The target is a DUF2242 domain-containing protein from Dechloromonas: MFRSRLLRLSAVATLLAVAGCSTAPAPVYRLESFEAETPFQYHSDLPPLVLCEYGKRALLSQAYEVDASVPSNIRGSKFFQPQAEQQVQLRITLTCMGTGRDTTIYANALQTRYELKAGGSSTGLSVSGLGSISVPWPTDKNSLVKVGEETIADADFYRRLFVLIENLAE

The starting nanobody, numbered sequentially rather than by an antibody scheme: EVQLVESGGGLVQTGDSLRLSCAASGSLFGAIIVAWFRQAPGKQRELVARVIFGYITEYADFAKVRFTISRDTAKQTVYLQMSSLRPEDTAVYYCAVNKDDDDYWGQGTQVTVSS

This is the structural model for those sequences.
Amino acid sequence: MFRSRLLRLSAVATLLAVAGCSTAPAPVYRLESFEAETPFQYHSDLPPLVLCEYGKRALLSQAYEVDASVPSNIRGSKFFQPQAEQQVQLRITLTCMGTGRDTTIYANALQTRYELKAGGSSTGLSVSGLGSISVPWPTDKNSLVKVGEETIADADFYRRLFVLIENLAE
Amino acid sequence: EVQLVESGGGLVQTGDSLRLSCAASGSLFGAIIVAWFRQAPGKQRELVARVIFGYITEYADFAKVRFTISRDTAKQTVYLQMSSLRPEDTAVYYCAVNKDDDDYWGQGTQVTVSS
């Protein structure tokens, strides 16, 4: 009475090595360290307006368009075309602050990326047609699309800029 | 903020040339687009010419041969050189700028072309 049952080699299928390997970037707030010494500043014994004048000359020497209407707040802008349909704007702000011969120059650089899209239609951030007023636009013209904007956080970028400013001031 | 003021409009005859100027009270520094538009009576505003990133120049078909957009960075001024003017060019001409994700418009200057 009662036959033996076959060995069930069942249900090793739960050994799926499909752990949810997320490569999602870290949350932005975890990238922020709030350190006292950062690559975005340079200390000088020059007066603030003298240091910013050298900052102005540094940007001009690199073919930036410069707005120095506020002498302690120098703004530079330069356009790049890394690829045929891709445009990049770099905007650099230099702010000189201090008392007498104890000055810090702060640098902030924004990178804005644009794409020219054929066929007059696109998605994403758009600057096409000066969008505050509805106007006819020829469908055979390119559309301009803003595809990203970010602060440049690369320390070497700022080191090269401050070395240039220091060299001009010598 | 940028304030734009157009000038150089007026009454001219067919075949004449005219240069419009657009003076910025603020800075055109870092402007992505500088442009001229026009609006004839009873019509919608239409693009005449634009410069994107300071070097990509685009014209409406009616403007390709007869009109030239340019910019003087030192003077903070945008120009529209118009030649071989026709009665159908009669319109209010507007200067426009895209800068810092904002659009700025002038009040316009009247161009009237008589036959």
């Amino acid at each position: 009475m009662f036959r033996s049952r076959l060995l069930r080699l069942s249900a090793v299928a739960t050994l799926l090595a499909v752990a949810g390997c997320s490569t999602a970037p870290a949350p932005v707030y975890r990238l922020e360290s709030f350190e006292a010494e950062t690559p975005f500043q340079y200390h000088s014994d020059l007066p603030p307006l003298v240091l910013c004048e050298y900052g102005k000359r540094a940007l001009l020497s690199q073919a930036y368009e410069v707005d120095a209407s506020v002498p302690s707040n120098i703004r530079g802008s330069k356009f790049f075309q890394p690829q045929a349909e891709q445009q990049v704007q770099l905007r650099i702000t230099l702010t000189c602050m201090g008392t007498g011969r104890d000055t810090t120059i702060y640098a902030n650089a924004l990178q804005t990326r644009y794409e020219l899209k054929a066929g007059g239609s696109s998605t994403g951030l758009s600057v096409s047609g000066l969008g505050s007023i509805s106007v006819p636009w020829p469908t055979d013209k390119n559309s301009l699309v803003k595809v990203g904007e970010e602060t440049i956080a690369d320390a070497d970028f700022y080191r090269r800029l401050f070395v240039l400013i220091e060299n001009l001031a010598e | 903020e940028v304030q734009l003021v157009e000038s150089g409009g007026g009454l001219v005859q067919t075949g004449d040339s005219l240069r419009l100027s657009c003076a910025a009270s603020g800075s055109l520094f870092g402007a992505i687009i500088v442009a001229w538009f026009r609006q004839a009576p009873g019509k919608q505003r239409e693009l005449v010419a634009r410069v994107i990133f300071g070097y990509i120049t685009e014209y409406a078909d009616f403007a390709k041969v007869r009109f030239t957009i340019s910019r003087d960075t030192a003077k903070q001024t945008v120009y529209l050189q118009m030649s071989s003017l026709r009665p159908e060019d009669t319109a209010v001409y507007y200067c426009a700028v895209n800068k810092d994700d904002d659009d700025y418009w002038g009040q316009g200057t009247q161009v009237t072309v008589s036959s």

All structures and binding effects here are computed predictions, not experimental findings.

Problem: Is G30->Y with F53->Y likely to harm the nanobody's binding?

Solution: Yes, likely very harmful. In CDR1, G30 makes a backbone hydrogen bond to target Q89, while F53 in CDR2 rests against target F79, Q87, Y114 and L144. The mutant cannot be placed reliably. Crowding may be responsible, but neither mutation is tested alone. The starting design remains the parent, the best design so far.

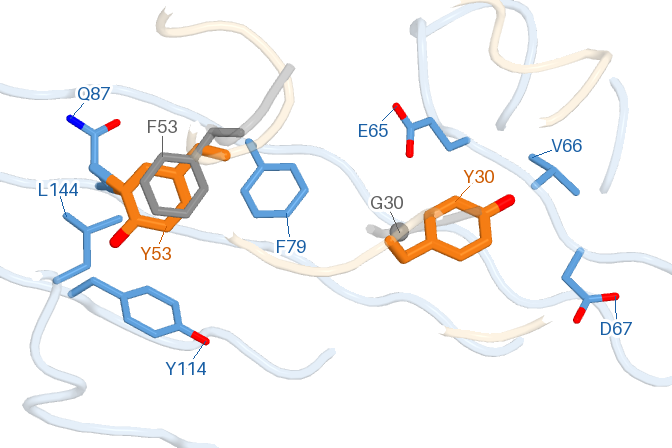
G30->Y and F53->Y (old side chains gray, new orange) with target residues in blue, including E65, F79 and Y114. In every panel, a dashed line is a polar contact in that particular model; only those that persist from model to model count as bonds in the text.

Problem: Should I expect A31->D with I33->R to boost binding?

Solution: No, expect a steep decline. In CDR1, A31 only grazes target F79, while I33 lies against target L130 and L144. Charges probably suit these greasy neighbours poorly, though no dependable pose emerges to confirm it. The parent stays.

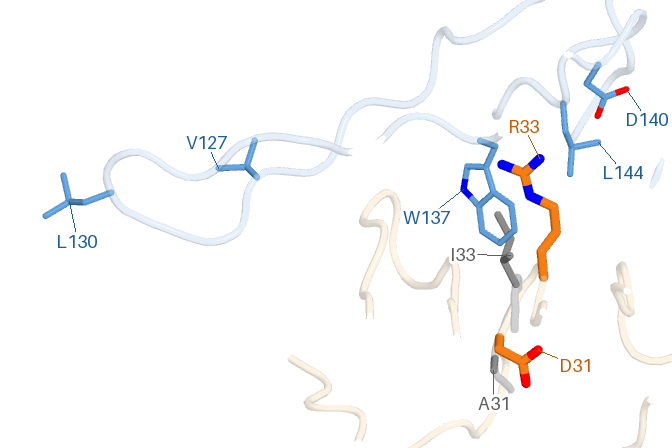
A31->D and I33->R with target L130, W137 and L144.

Problem: Does binding survive I32->V with E58->Q intact?

Solution: Yes, it is predicted to stay about the same. Shortening I32 in CDR1 loosens its contact with target F79 and Y114, and CDR2 position 58 only skims the target either way. A few contacts elsewhere also fade, at no evident cost. Neither mutation is kept.

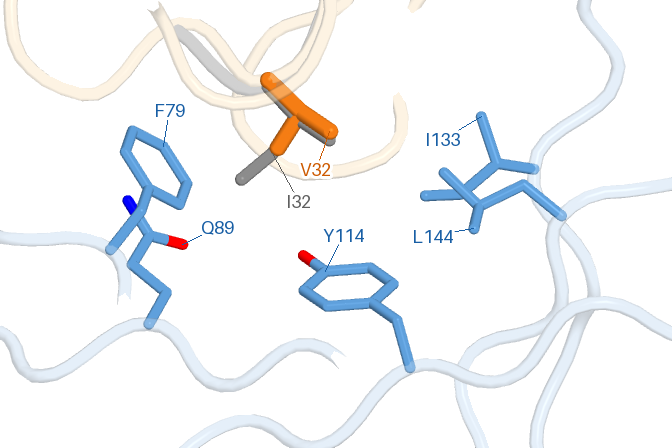
I32->V with target F79, Q89 and Y114.

Problem: Does the Y55->S mutant hold onto the target as well as the parent?

Solution: Yes, about as well in the model. Y55 in CDR2 hydrogen-bonds to target Q81 and Q87, whereas serine finds no lasting partner and the binder shifts. Those bonds therefore seem dispensable. The parent is unchanged.

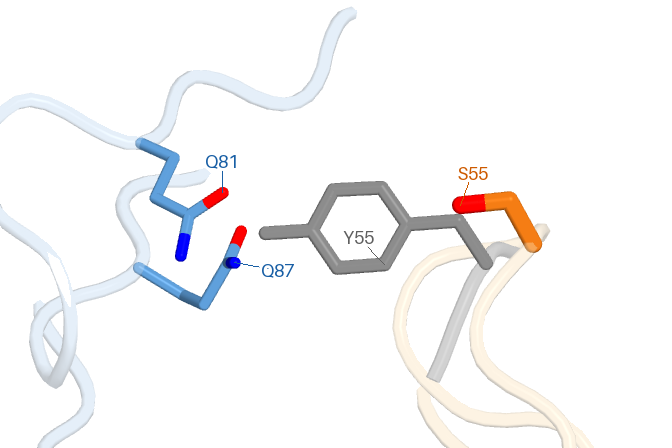
Y55->S with target Q81 and Q87.

Problem: Would F29->R hurt how this binder sticks?

Solution: Yes, it is predicted to hurt. F29 in CDR1 lies across target E65 to D67 and R75 to S77. With arginine, the binding position becomes uncertain. Despite the nearby acids, this patch may prefer nonpolar packing, and target R75 could repel the new charge. The mutation is dropped.

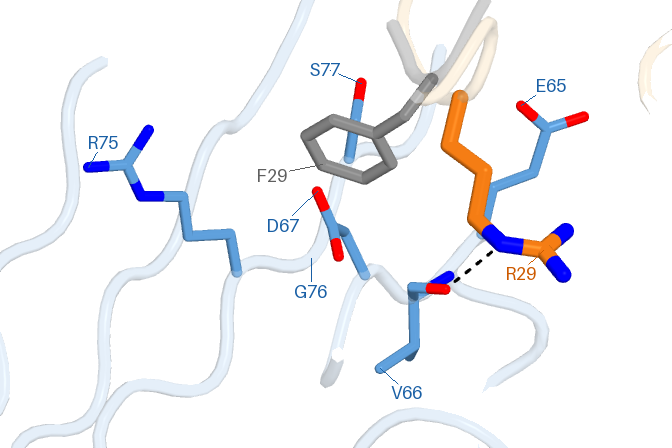
F29->R with target E65, D67 and R75.

Problem: Does the E58->S mutant gain or lose affinity compared with the parent?

Solution: Neither; predicted affinity is conserved. E58 merely brushes target W137, K141 and N142, so there is probably little to lose, even though serine makes no stable contact and the pose moves. The parent stands.

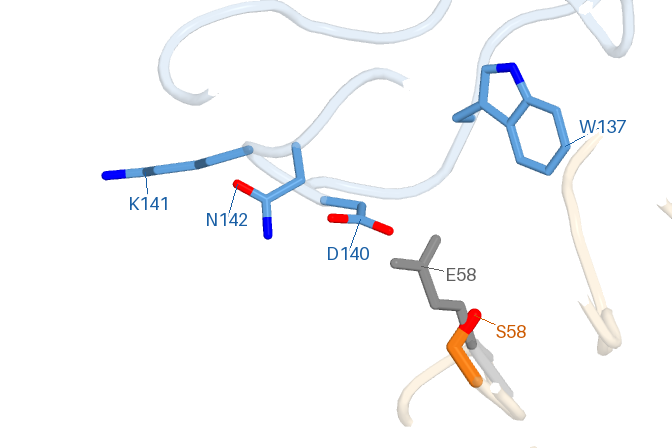
E58->S with target W137, K141 and N142.

Problem: Is F29->Q with I32->Y likely to harm binding?

Solution: Yes, likely severely. No convincing complex forms in the model. Glutamine puts a polar group where F29 covers target V66 and its neighbours, and tyrosine may be too large for the place I32 occupies against target F79 and Y114. Either could be at fault, and both are discarded.

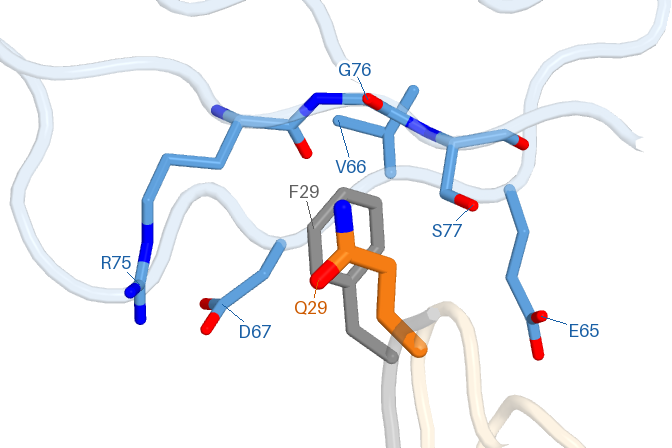
F29->Q with target E65, V66 and D67.

Problem: Should I expect Y55->T with D100->L to boost binding?

Solution: No, expect a large decline. D100 in CDR3 forms a salt bridge with target R91, which leucine cannot replace. Since position 55 tolerates serine, that loss is the likelier cause, but threonine is not cleared and the mutant's pose is unreliable. The parent stays.

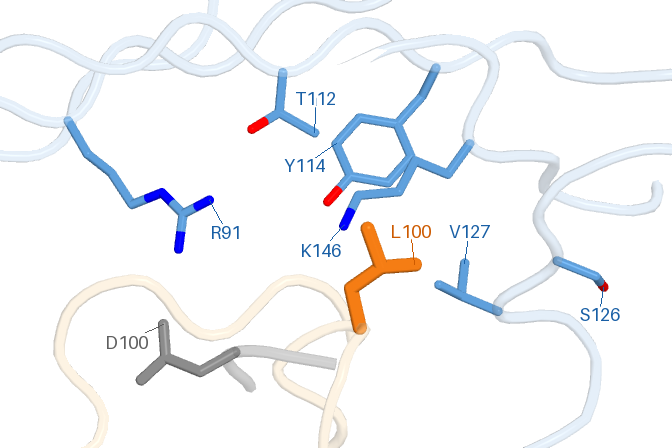
D100->L, laid onto the parent's pose, with target R91, Y114 and K146.

Problem: Does binding survive Y55->M with D101->E intact?

Solution: No, it is predicted to weaken. Methionine lacks the hydroxyl that tyrosine offers target Q81 and Q87. D101 in CDR3 pairs with target K146 close to target E149, so a longer acid might upset the balance of attraction and repulsion. Without a trustworthy pose this is conjecture. Neither mutation is retained.

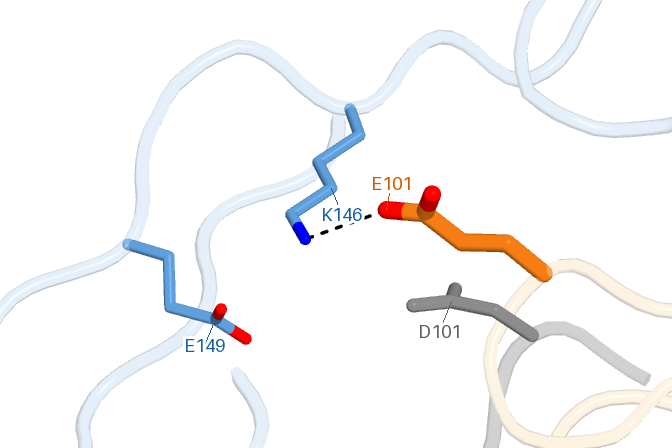
D101->E with target K146 and E149.

Problem: Does the mutant with F29->V and G54->N hold on as well as the parent?

Solution: Yes, and it is predicted to hold far better. V29 keeps nonpolar packing against target E65, V66 and D67. In CDR2, where G54 has no lasting contact, N54 hydrogen-bonds to target E65 and leans on target F79. These additions plausibly outweigh some packing lost elsewhere, though the credit cannot be divided. This mutant becomes the parent.

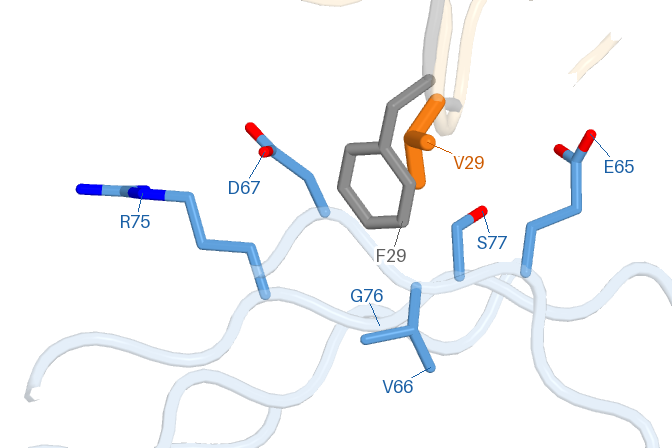
F29->V with target E65, V66 and D67.

Problem: Would G30->P hurt how this binder sticks?

Solution: Yes, it is predicted to hurt badly. Proline touches target S77 and R91 but forfeits the backbone hydrogen bond to target Q89, and neighbouring V29 loses target V66 and D67. Proline is rigid and has no backbone NH, so the loop may need what glycine's backbone offers. G30 stays.

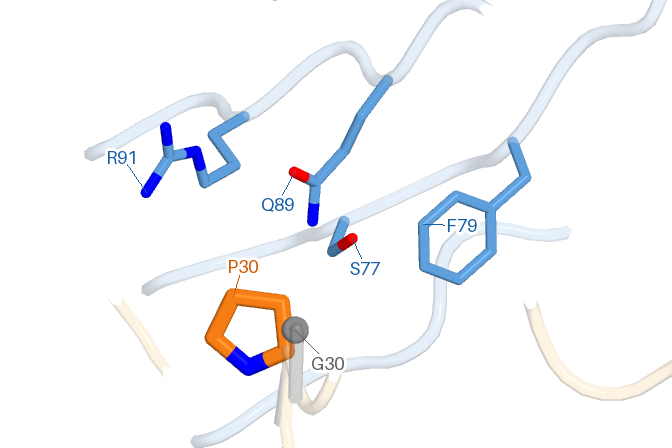
G30->P with target S77, Q89 and R91.

Problem: Does the mutant with I32->G and D100->N gain or lose affinity?

Solution: It loses a great deal of predicted affinity. Glycine gives up nearly all the packing against target F79 and Y114, and asparagine reduces the salt bridge with target R91 to a hydrogen bond. The binder also shifts, picking up contacts with target I133. Either loss could matter, and the parent is kept.

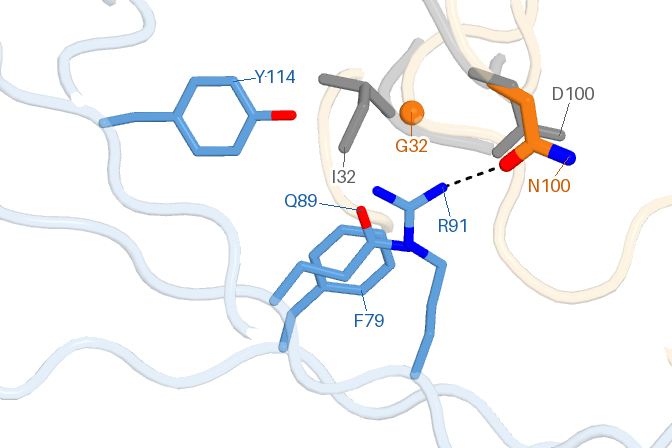
I32->G and D100->N with target F79, R91 and Y114.

Problem: Is A31->L with N54->V likely to harm binding?

Solution: Yes, likely very harmful. L31, like alanine, hardly reaches target F79. V54 still rests on that ring but cannot hydrogen-bond to target E65, and Y55 loses its bond to target Q81. This suggests that the amide of N54 matters, although leucine may share the blame. Both mutations are dropped.

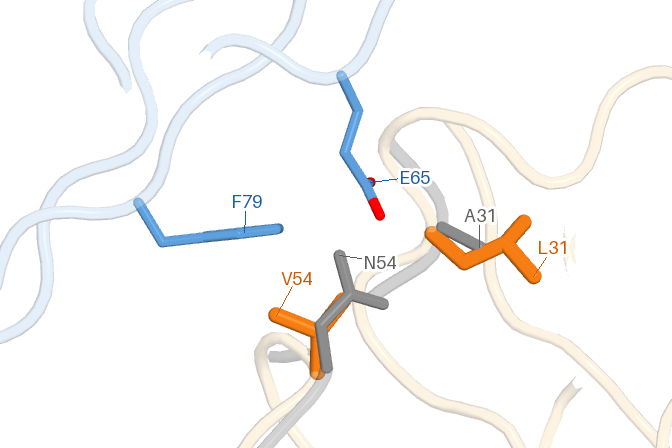
A31->L and N54->V with target E65 and F79.

Problem: Should I expect Y55->R to boost binding?

Solution: Yes, a boost is likely. Arginine keeps the hydrogen bond to target Q87, though not the one to target Q81 in this model. A long, flexible donor may suit these glutamines, but the contacts alone do not explain the gain. This mutant is the new parent.

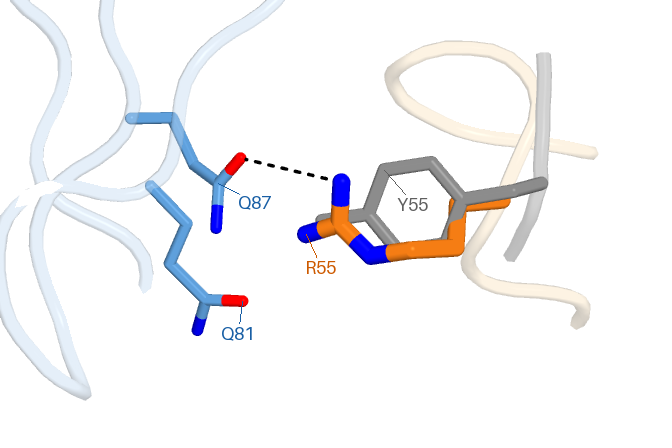
Y55->R with target Q81 and Q87.

Problem: Does binding survive D100->E intact?

Solution: Yes, essentially intact by prediction. The salt bridge with target R91 dwindles to a glancing contact, so a nearby negative charge may matter more than exact pairing. The parent keeps D100.

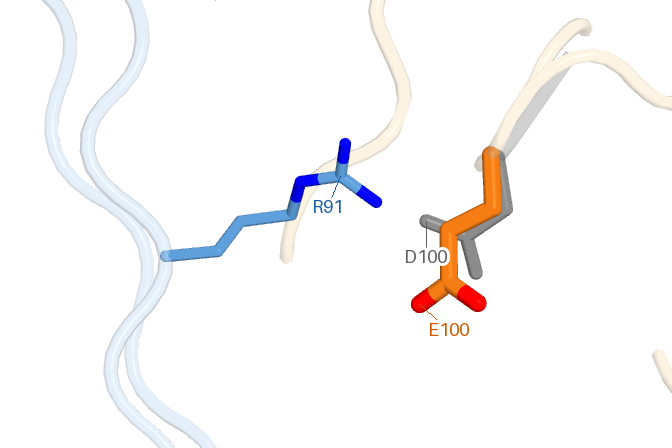
D100->E with target R91.

Problem: Does the mutant with I32->V and N98->Y hold on as well as the parent?

Solution: Yes, and even better in the model. V32 preserves packing against target F79 and Y114. In CDR3, N98 only skims target S128 and L130, whereas Y98 lies against the target loop at V135, P136 and W137. Target W137 also gains packing from binder W105 and a hydrogen bond to its backbone from binder R50. An aromatic ring suits this nonpolar loop and is the likelier contributor, though it is not tested alone. Both mutations are kept.

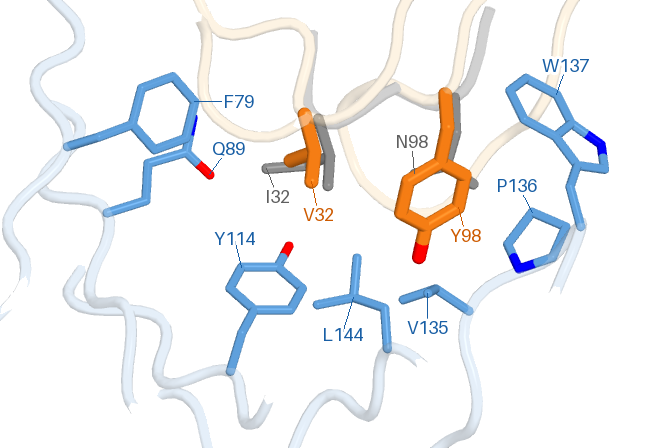
I32->V and N98->Y with target F79, Y114, V135, P136 and W137.

The best design overall, predicted to bind far better than the start, carries F29->V, I32->V, G54->N, Y55->R and N98->Y: EVQLVESGGGLVQTGDSLRLSCAASGSLVGAVIVAWFRQAPGKQRELVARVIFNRITEYADFAKVRFTISRDTAKQTVYLQMSSLRPEDTAVYYCAVYKDDDDYWGQGTQVTVSS

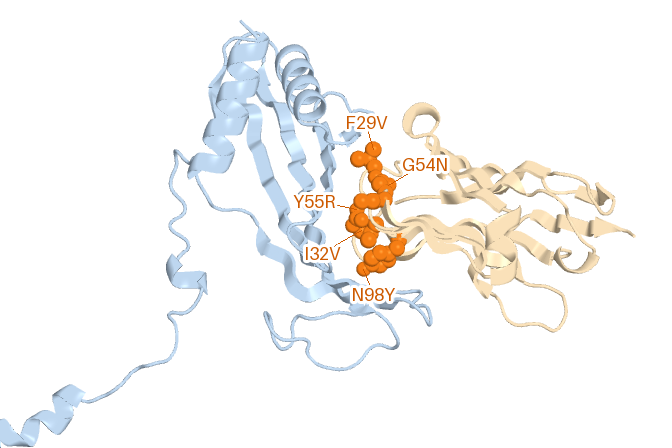
The final complex, with the target pale blue, the binder pale orange and side chains that differ from the start as orange spheres.

The predictions favor a binder that covers two nonpolar areas. Around target F79 and Y114, that means valine or isoleucine at binder position 32 and phenylalanine at 53. At the target's W137 loop, it means tyrosine at binder position 98, supported by I33, F37, R50 and W105. Nonpolar valine at 29 adds packing along target E65 to D67.

For polar contacts, the favored binder has glycine at 30 for target Q89, asparagine at 54 and arginine at 71 for target E65, and arginine at 55, which reaches both target Q81 and Q87 in the final model. It keeps an acid at 100 near target R91 and aspartate at 101 for target K146.

The predictions argue most directly against arginine at binder position 29 and proline at 30. Paired mutations also caution, less certainly, against bulk at 30, charge at 31 or 33, glycine or tyrosine at 32, valine at 54 and removing the charge at 100.